# Designing a nanobody against an HTH cro/C1-type domain-containing protein

The target is an HTH cro/C1-type domain-containing protein from Sphingomonadaceae.

Target sequence: MPISRLDMEQQHPLDSLFASAKANRIPMSRVCERAGVDPTTPSRWKRGLTRPTADKLFELQKALAVLVEEREAEIAAVSN

Starting nanobody, numbered sequentially along its chain: QVQLQESGGGLVQAGGSLRLSCAGSGRTFSRAPVAWFRQAPGKEREFVSSINPRLGETVYRDSVKGRFTIARDNAANAVYLQMNSLKPEDTAVYYCAAPRPRSLSLYWGQGTQVTVSS

Modelled complex:
Amino acid sequence: MPISRLDMEQQHPLDSLFASAKANRIPMSRVCERAGVDPTTPSRWKRGLTRPTADKLFELQKALAVLVEEREAEIAAVSN
Amino acid sequence: QVQLQESGGGLVQAGGSLRLSCAGSGRTFSRAPVAWFRQAPGKEREFVSSINPRLGETVYRDSVKGRFTIARDNAANAVYLQMNSLKPEDTAVYYCAAPRPRSLSLYWGQGTQVTVSS
């Protein structure tokens, strides 16, 4: 298994991003598109094919937050 | 307008600790990620750590994992960076940053100097 100590230390933030996207029913591909990250990048990280960088994780973190805020604003406008 | 103010920088010996604070206004720190960046002389600004208090994600640069801890205090509308086991290579101006609402664009603070002597 090609998991290094650094890869293991990065996996928790990546797993949190996937879980958050799923809980909000936002495809990770939408998060990547919004962040300007290749949509295959997060799956390659989870498969151990490439190593996550903190900068890209932060871009995905921001993009997910924006998409959640946009959906909440859309829901609020329809509901009330 | 969102305003970010860093504090807590200073001079410390190697092995020491500092806690940086980033104070913000409004709901910025309850809904959006807040990040610390740093810039040493002659180097490009680099990401250090971030927290999204709403969604629960924290991210750390590899070189600071295990030594730095990012945390949020919603009551104070502030984000803290606890820096332990400081090394001379941690010497830099530390910047707090947060995105504008529903945007990837960042607001920046003016920075706080951290100097670690050997």

All structures, and the effects of every sequence change, are computed rather than measured.

## R31H

Problem: What verdict would you give R31H, in the binder's CDR1 loop?

Solution: Neutral; predicted binding is flat. R31 forms a salt bridge with target E72, whereas the shorter, largely uncharged histidine only grazes target A65 and E69. This bridge appears dispensable. The starting design remains the running best.

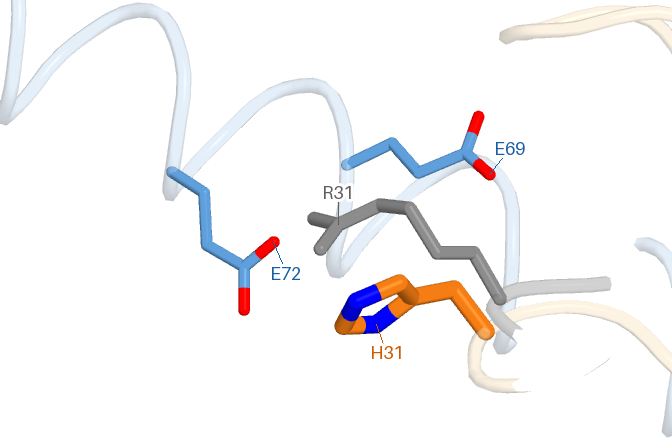
R31H near target E69 and E72, with the old side chain gray, the new one orange and target residues blue. These views use one predicted model apiece and draw its polar contacts as dashes; a bond that most other predictions lack is treated as absent in the text.

## V59A + R102V

Problem: Suppose we introduce V59A in CDR2 and R102V in CDR3. What happens to binding?

Solution: Predicted binding decreases sharply. V59 rests against target A54 and L57, while R102 lies against target E69 and E70, with a backbone hydrogen bond to E69. The variant cannot be placed reliably on the target. Less hydrophobic bulk at 59 or a missing positive charge at 102 could each contribute.

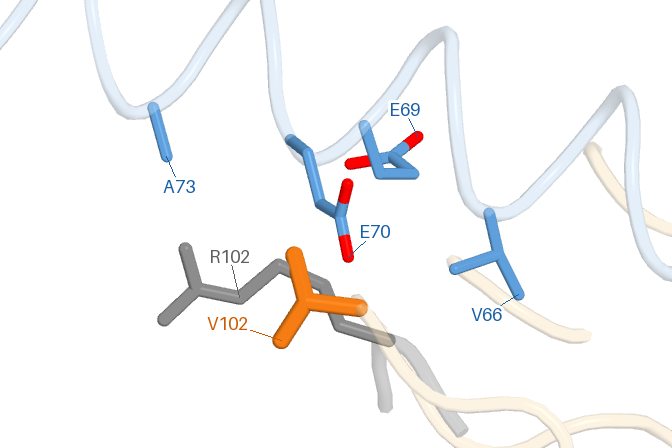
R102V with target V66, E69, E70 and A73.

## A35L + L55Y

Problem: Would A35L in CDR1, with L55Y in CDR2, be a step backward?

Solution: Yes, modelled binding worsens greatly. In the running best, A35 sits against target F58, and L55 touches target L64 and has a backbone hydrogen bond with target S20. Both replacements add bulk, so crowding is plausible, but the modelled complex is too uncertain to show it.

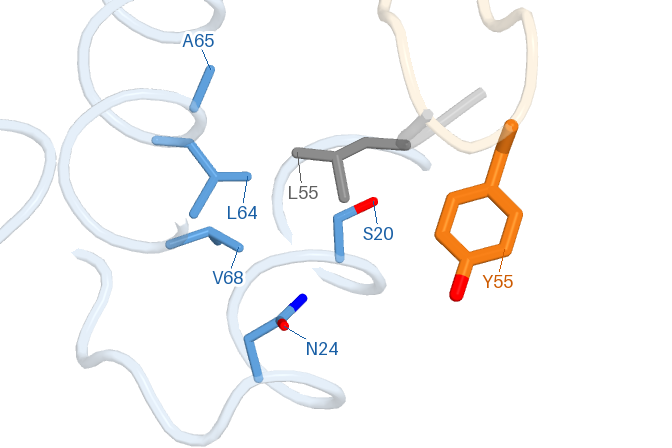
L55Y laid onto the earlier design's pose, with target S20, N24, L64, A65 and V68.

## E57H + L106S

Problem: Is complex formation favoured or disfavoured by E57H in CDR2 plus L106S in CDR3?

Solution: Strongly disfavoured, in the prediction. E57 lies against target S16, L17 and Q61 and hydrogen-bonds to target S20, while L106 touches target F58. No dependable arrangement emerges for the variant. A small polar serine probably covers that aromatic ring poorly, though the histidine may share the blame.

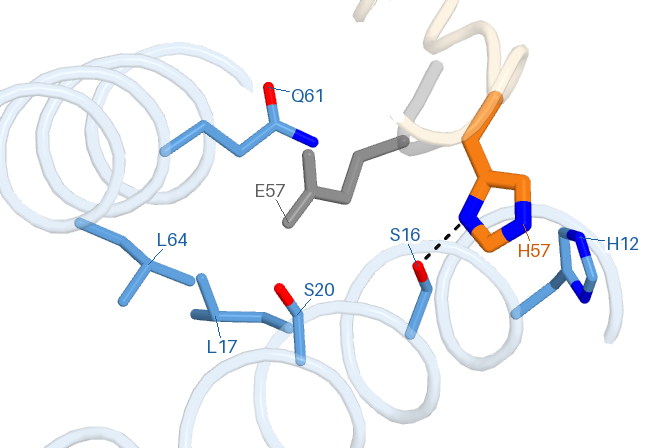
E57H with target H12, S16, L17, S20, Q61 and L64.

## V59W + L106G

Problem: True or false: the V59W + L106G variant would outperform the running best.

Solution: False, it is predicted to underperform badly. Tryptophan puts a large ring where valine meets target A54 and L57, and glycine removes the side chain that meets target F58. The new contacts are unresolved, so overfilling one site and emptying the other are both possible causes.

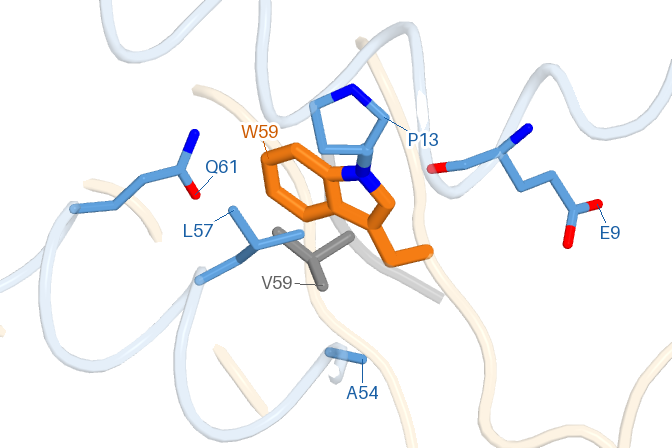
V59W with target E9, P13, A54, L57 and Q61.

## A35I + E57N

Problem: Is the effect of A35I + E57N on affinity enhancing, neutral or detrimental?

Solution: Highly detrimental to computed affinity. Isoleucine enlarges the side chain facing target F58, and asparagine shortens the one reaching target S16, L17 and S20. Where the variant sits is unclear. Both variants that enlarge A35 fare badly, suggesting limited room, although neither tests it alone.

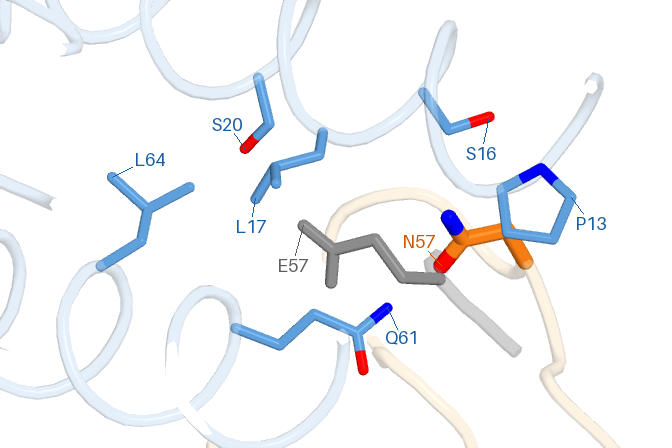
E57N with target P13, S16, L17, S20, Q61 and L64.

## G56A

Problem: What is your verdict on G56A, in CDR2?

Solution: Favourable; predicted binding goes up. Glycine only brushes target S16, and alanine has no consistent partner, so direct contact does not explain the gain. Alanine may restrict the loop's flexibility. Elsewhere, binder F47, L55 and E57 pick up target D55, Q61 and H12 respectively, while binder S50 loses its hydrogen bond to target Q61. G56A is carried forward in the new running best.

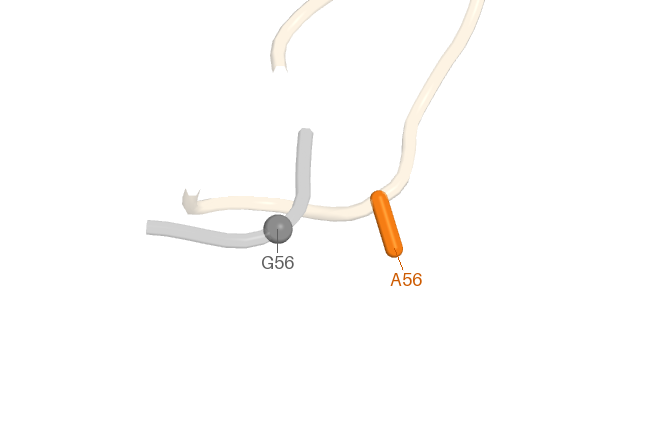
G56A, with no target residue close enough to be drawn.

## L104A

Problem: If we introduce L104A in CDR3, what happens to binding?

Solution: Modelled binding decreases steeply. L104 nestles against target R34, K62 and A63, but alanine keeps only the backbone hydrogen bond to K62. Leucine can cover the hydrocarbon stems of arginine and lysine, and losing that cover appears costly in this design. Binder K65 also gains contacts with target L6, E9 and Q10, suggesting a shifted fit. L104 stays.

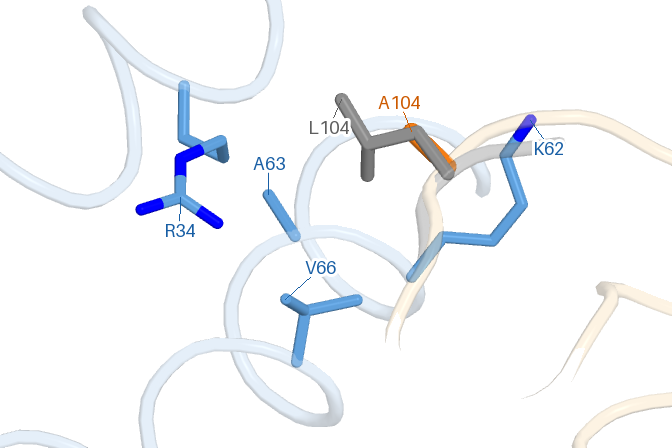
L104A with target R34, K62, A63 and V66.

## R31H + P99E

Problem: Would R31H, together with P99E in CDR3, set this binder back?

Solution: Yes, predicted binding is far worse. H31 again gives up the salt bridge to target E72. P99 touches target K62; glutamate keeps that contact and adds target V66, but brings its negative charge close to target E69. Since R31H alone is neutral in the starting design, charge repulsion is the likelier cause.

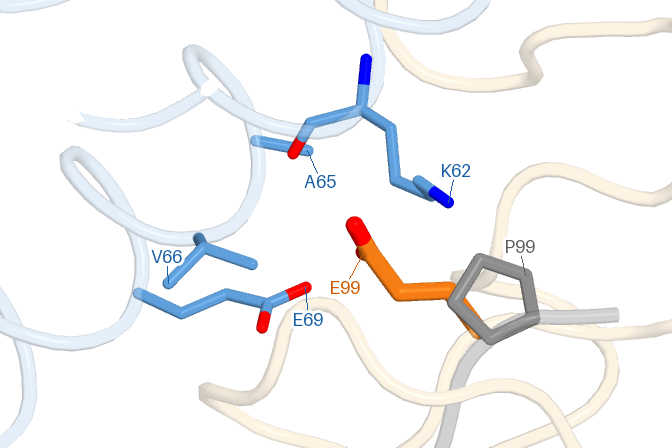
P99E with target K62, A65, V66 and E69.

## R31K + L104E

Problem: Does R31K + L104E favour or disfavour complex formation?

Solution: It is predicted to disfavour it. K31 loses the bridge to target E72. E104 forms a salt bridge with target R34, retains target K62 and trades target A63 for V66. Meanwhile, binder P33 comes away from target Q61 and K62, and binder P99 from K62. The new charge pair apparently does not repay these losses.

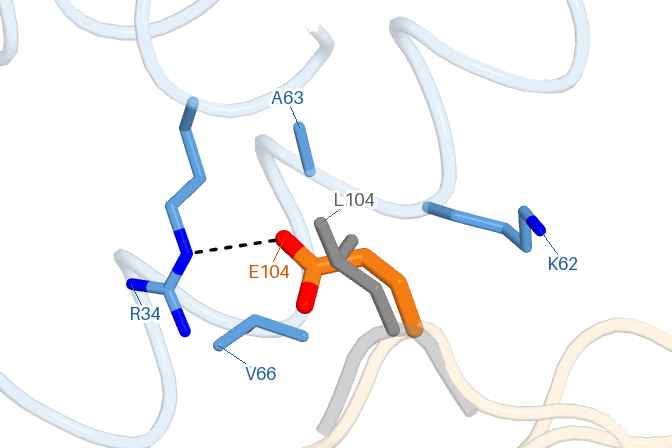
L104E with target R34, K62, A63 and V66.

## E57I + P99L

Problem: True or false: E57I + P99L would bind better than the running best.

Solution: True, it is predicted to outperform it. E57 at this stage contacts target H12, P13 and S16. Isoleucine instead settles against target S16, L17 and Q61, with a backbone hydrogen bond to Q61. L99 touches target K62, as proline does. Binder S50 regains its hydrogen bond to target Q61, binder L55 returns to target L64, and binder P33 shifts to target A65.

A branched hydrophobic side chain may suit the surface around target L17, but neither replacement is tested alone. Both join G56A in the running best.

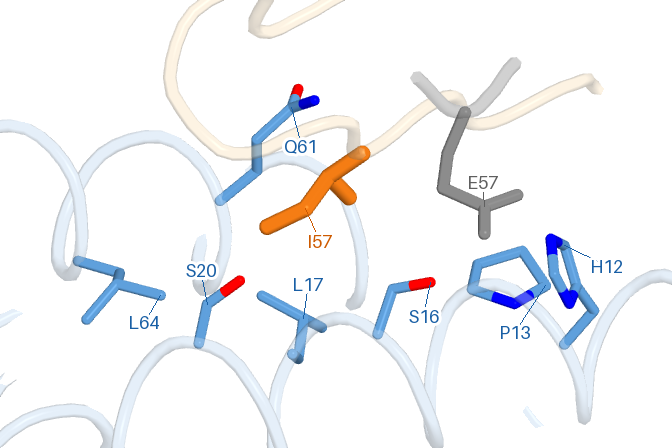
E57I with target H12, P13, S16, L17, S20, Q61 and L64.

## T58Q

Problem: Classify T58Q, in CDR2: enhancing, neutral or detrimental?

Solution: Neutral for predicted affinity. Threonine and glutamine both merely skim target P13 and Q61, so this side chain probably contributes little. Binder L55 gains a contact with target S20 without evident benefit. The running best keeps T58.

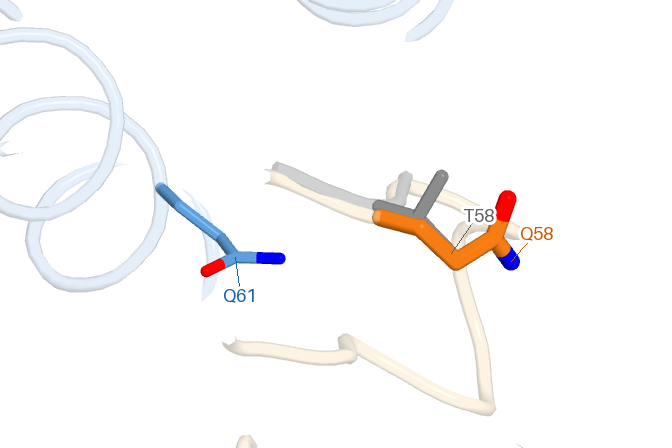
T58Q with target Q61.

## S105D

Problem: How would you judge S105D, in CDR3, for binding the target?

Solution: Neutral; computed binding is level. Neither serine nor aspartate holds a lasting contact with the target, which may explain why the added charge is tolerated. The replacement is not kept.

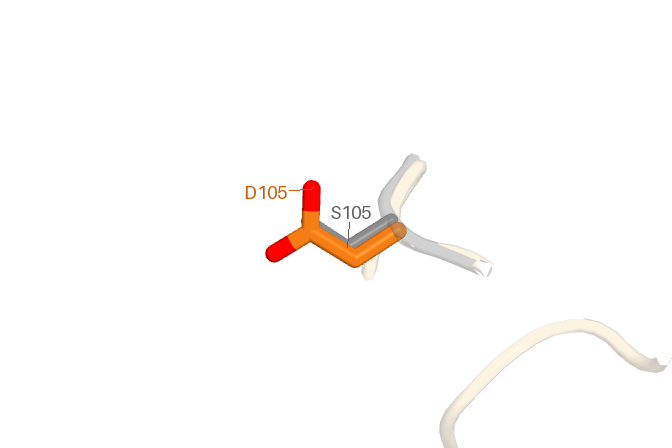
S105D, with no target residue near enough to be shown.

## R102K

Problem: Say we make R102K. Which way does binding move?

Solution: Predicted binding stays put. Lysine preserves the positive charge, the packing against target E69 and the backbone hydrogen bond to it. These contacts do not seem to need arginine's guanidinium group. The running best retains R102.

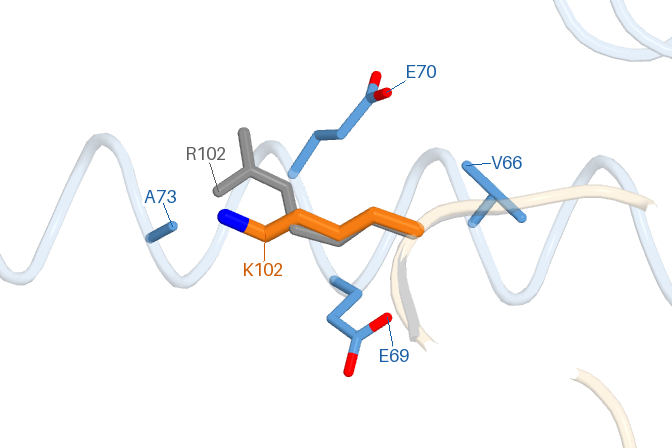
R102K with target V66, E69, E70 and A73.

## R54K + L104A

Problem: Would R54K in CDR2, combined with L104A, be a step backward?

Solution: No, the prediction is more like standing still. K54 preserves the salt bridge to target E72. A104 loses target R34, K62 and A63 and only grazes target V66. Binder R102 releases target E69, but binder R31 and P101 engage it, and binder P33 meets target Q61.

These gains may offset the missing leucine. The cost of L104A thus seems to depend on the surrounding sequence. Neither replacement is carried forward.

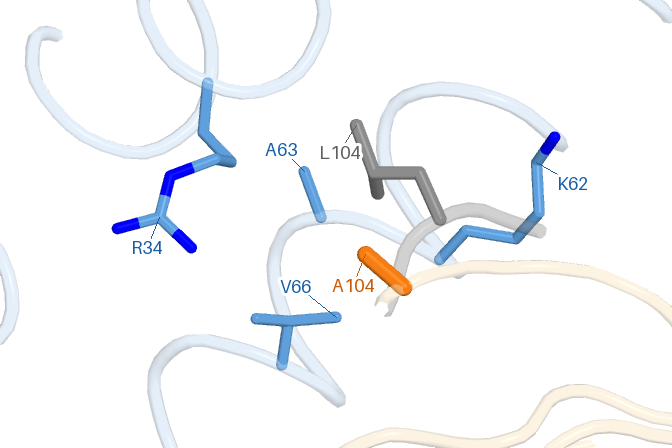
L104A with target R34, K62, A63 and V66.

## I57L + V59T

Problem: Is the complex favoured or disfavoured by I57L + V59T?

Solution: Heavily disfavoured, as modelled. Leucine at binder position 57 keeps target S16 and Q61 but loses target L17 and the backbone hydrogen bond to Q61. T59 keeps target L57 and gains a hydrogen bond to Q61, but loses target A54. Binder P33 and N52 also lose contacts. Size hardly changes, so branching at 57, polarity at 59 or both probably matter.

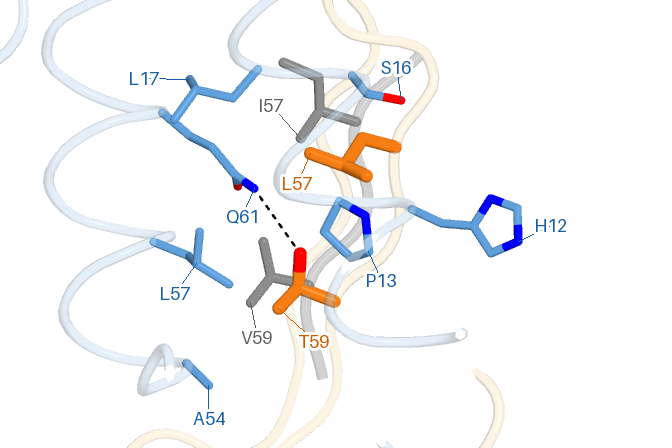
I57L + V59T with target H12, P13, S16, L17, A54, L57 and Q61.

## R54N + I57T

Problem: True or false: R54N + I57T would beat the running best.

Solution: False, it is expected to underperform. Neutral N54 gives up the salt bridge to target E72. The smaller, more polar T57 touches target P13 and S16, leaving target L17 and Q61, and binder L55 parts from target L64. Either the lost charge pair or the reduced hydrophobic contact could account for the decline.

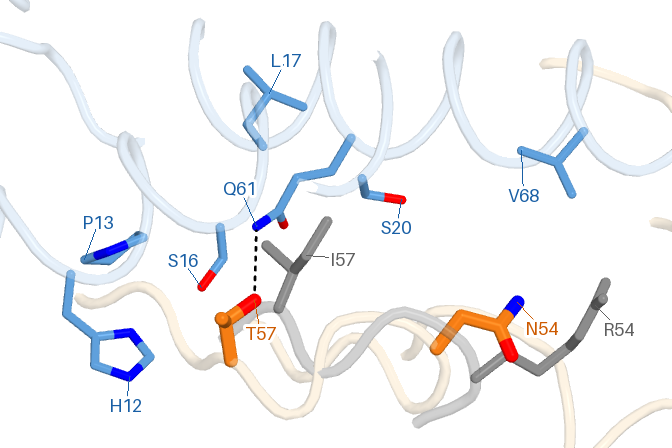
R54N + I57T with target H12, P13, S16, L17, S20, Q61 and V68.

## I57E + V59W

Problem: How would you class I57E + V59W: enhancing, neutral or detrimental?

Solution: Severely detrimental to predicted affinity. E57 exchanges isoleucine's packing for just a hydrogen bond to target Q61. W59 leaves target A54 and spreads across target P13, L17, L57 and Q61, while binder P33 and N52 lose target A65 and Q61 respectively. The large ring may displace its neighbours, though its effect cannot be separated from losing I57.

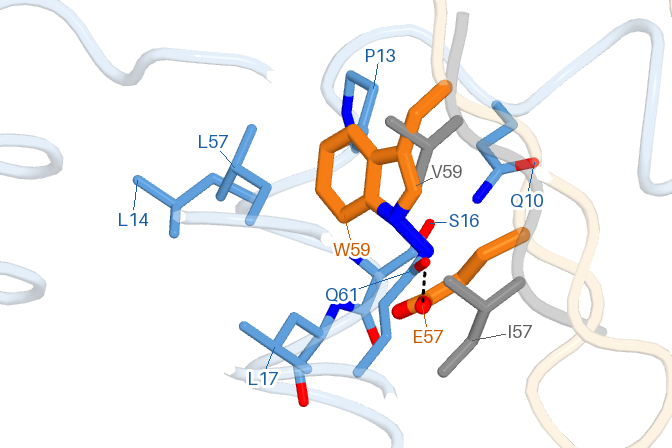
I57E + V59W with target Q10, P13, L14, S16, L17, L57 and Q61.

## P33V + P101V

Problem: What verdict would you give P33V in CDR1 with P101V in CDR3?

Solution: Favourable; modelled binding rises. P33 touches target A65, whereas V33 lies against target Q61. Position 101 only brushes target E69 with either side chain. These small differences do not clearly explain the gain, although removing prolines may let the loops settle differently. Both replacements enter the running best.

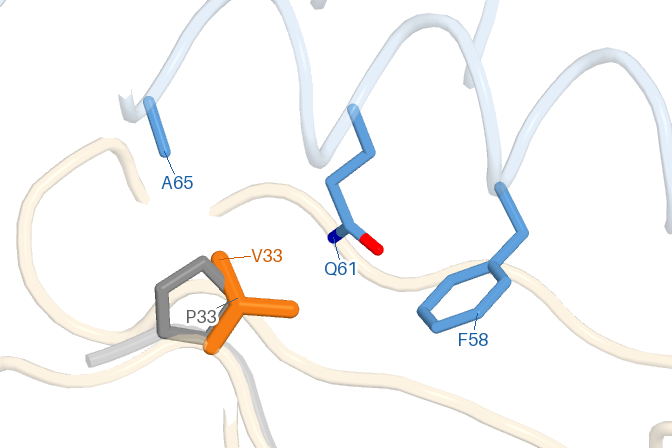
P33V with target F58, Q61 and A65.

## G56A + E57I + P99L + P33V + P101V

The overall best design carries these five replacements. It is predicted to bind far better than the starting nanobody, and its interface is modelled with confidence.

Final sequence: QVQLQESGGGLVQAGGSLRLSCAGSGRTFSRAVVAWFRQAPGKEREFVSSINPRLAITVYRDSVKGRFTIARDNAANAVYLQMNSLKPEDTAVYYCAALRVRSLSLYWGQGTQVTVSS

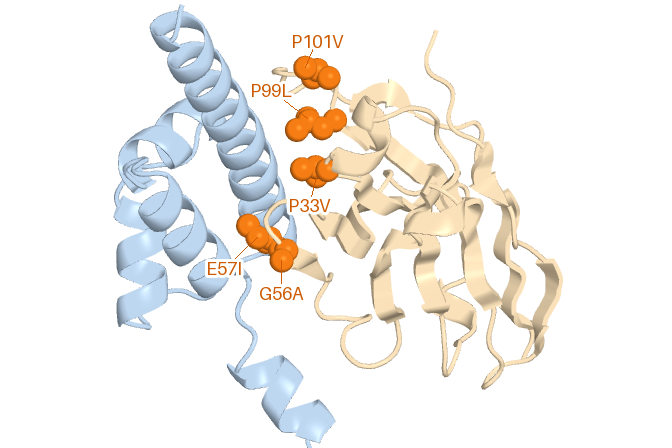
The final complex, with the target pale blue, the binder pale orange and side chains that differ from the start as orange spheres.

## What this target wants from a binder

The predictions favour a mostly hydrophobic enclosure for target F58, made from binder A35, F37, F47, S50 and L106. Beside it they favour compact, beta-branched nonpolar residues: binder I57 against target S16 and L17, and binder V59 against target A54 and L57. Binder V33, S50, N52 and I57 gather around target Q61, and binder L55 covers target L64. Alanine is preferred to glycine at binder position 56 despite lacking a steady contact.

Toward the edges, binder L99 and L104 cover target K62, although the need for L104 varies with context. Binder positions 54 and 102 meet target E72 and E69 with positive side chains, and either arginine or lysine appears to serve.

The predictions argue against a negative charge at binder position 99. They also caution against enlarging binder A35, shrinking L106, or changing the shape or polarity of I57 and V59, though this evidence comes from paired replacements.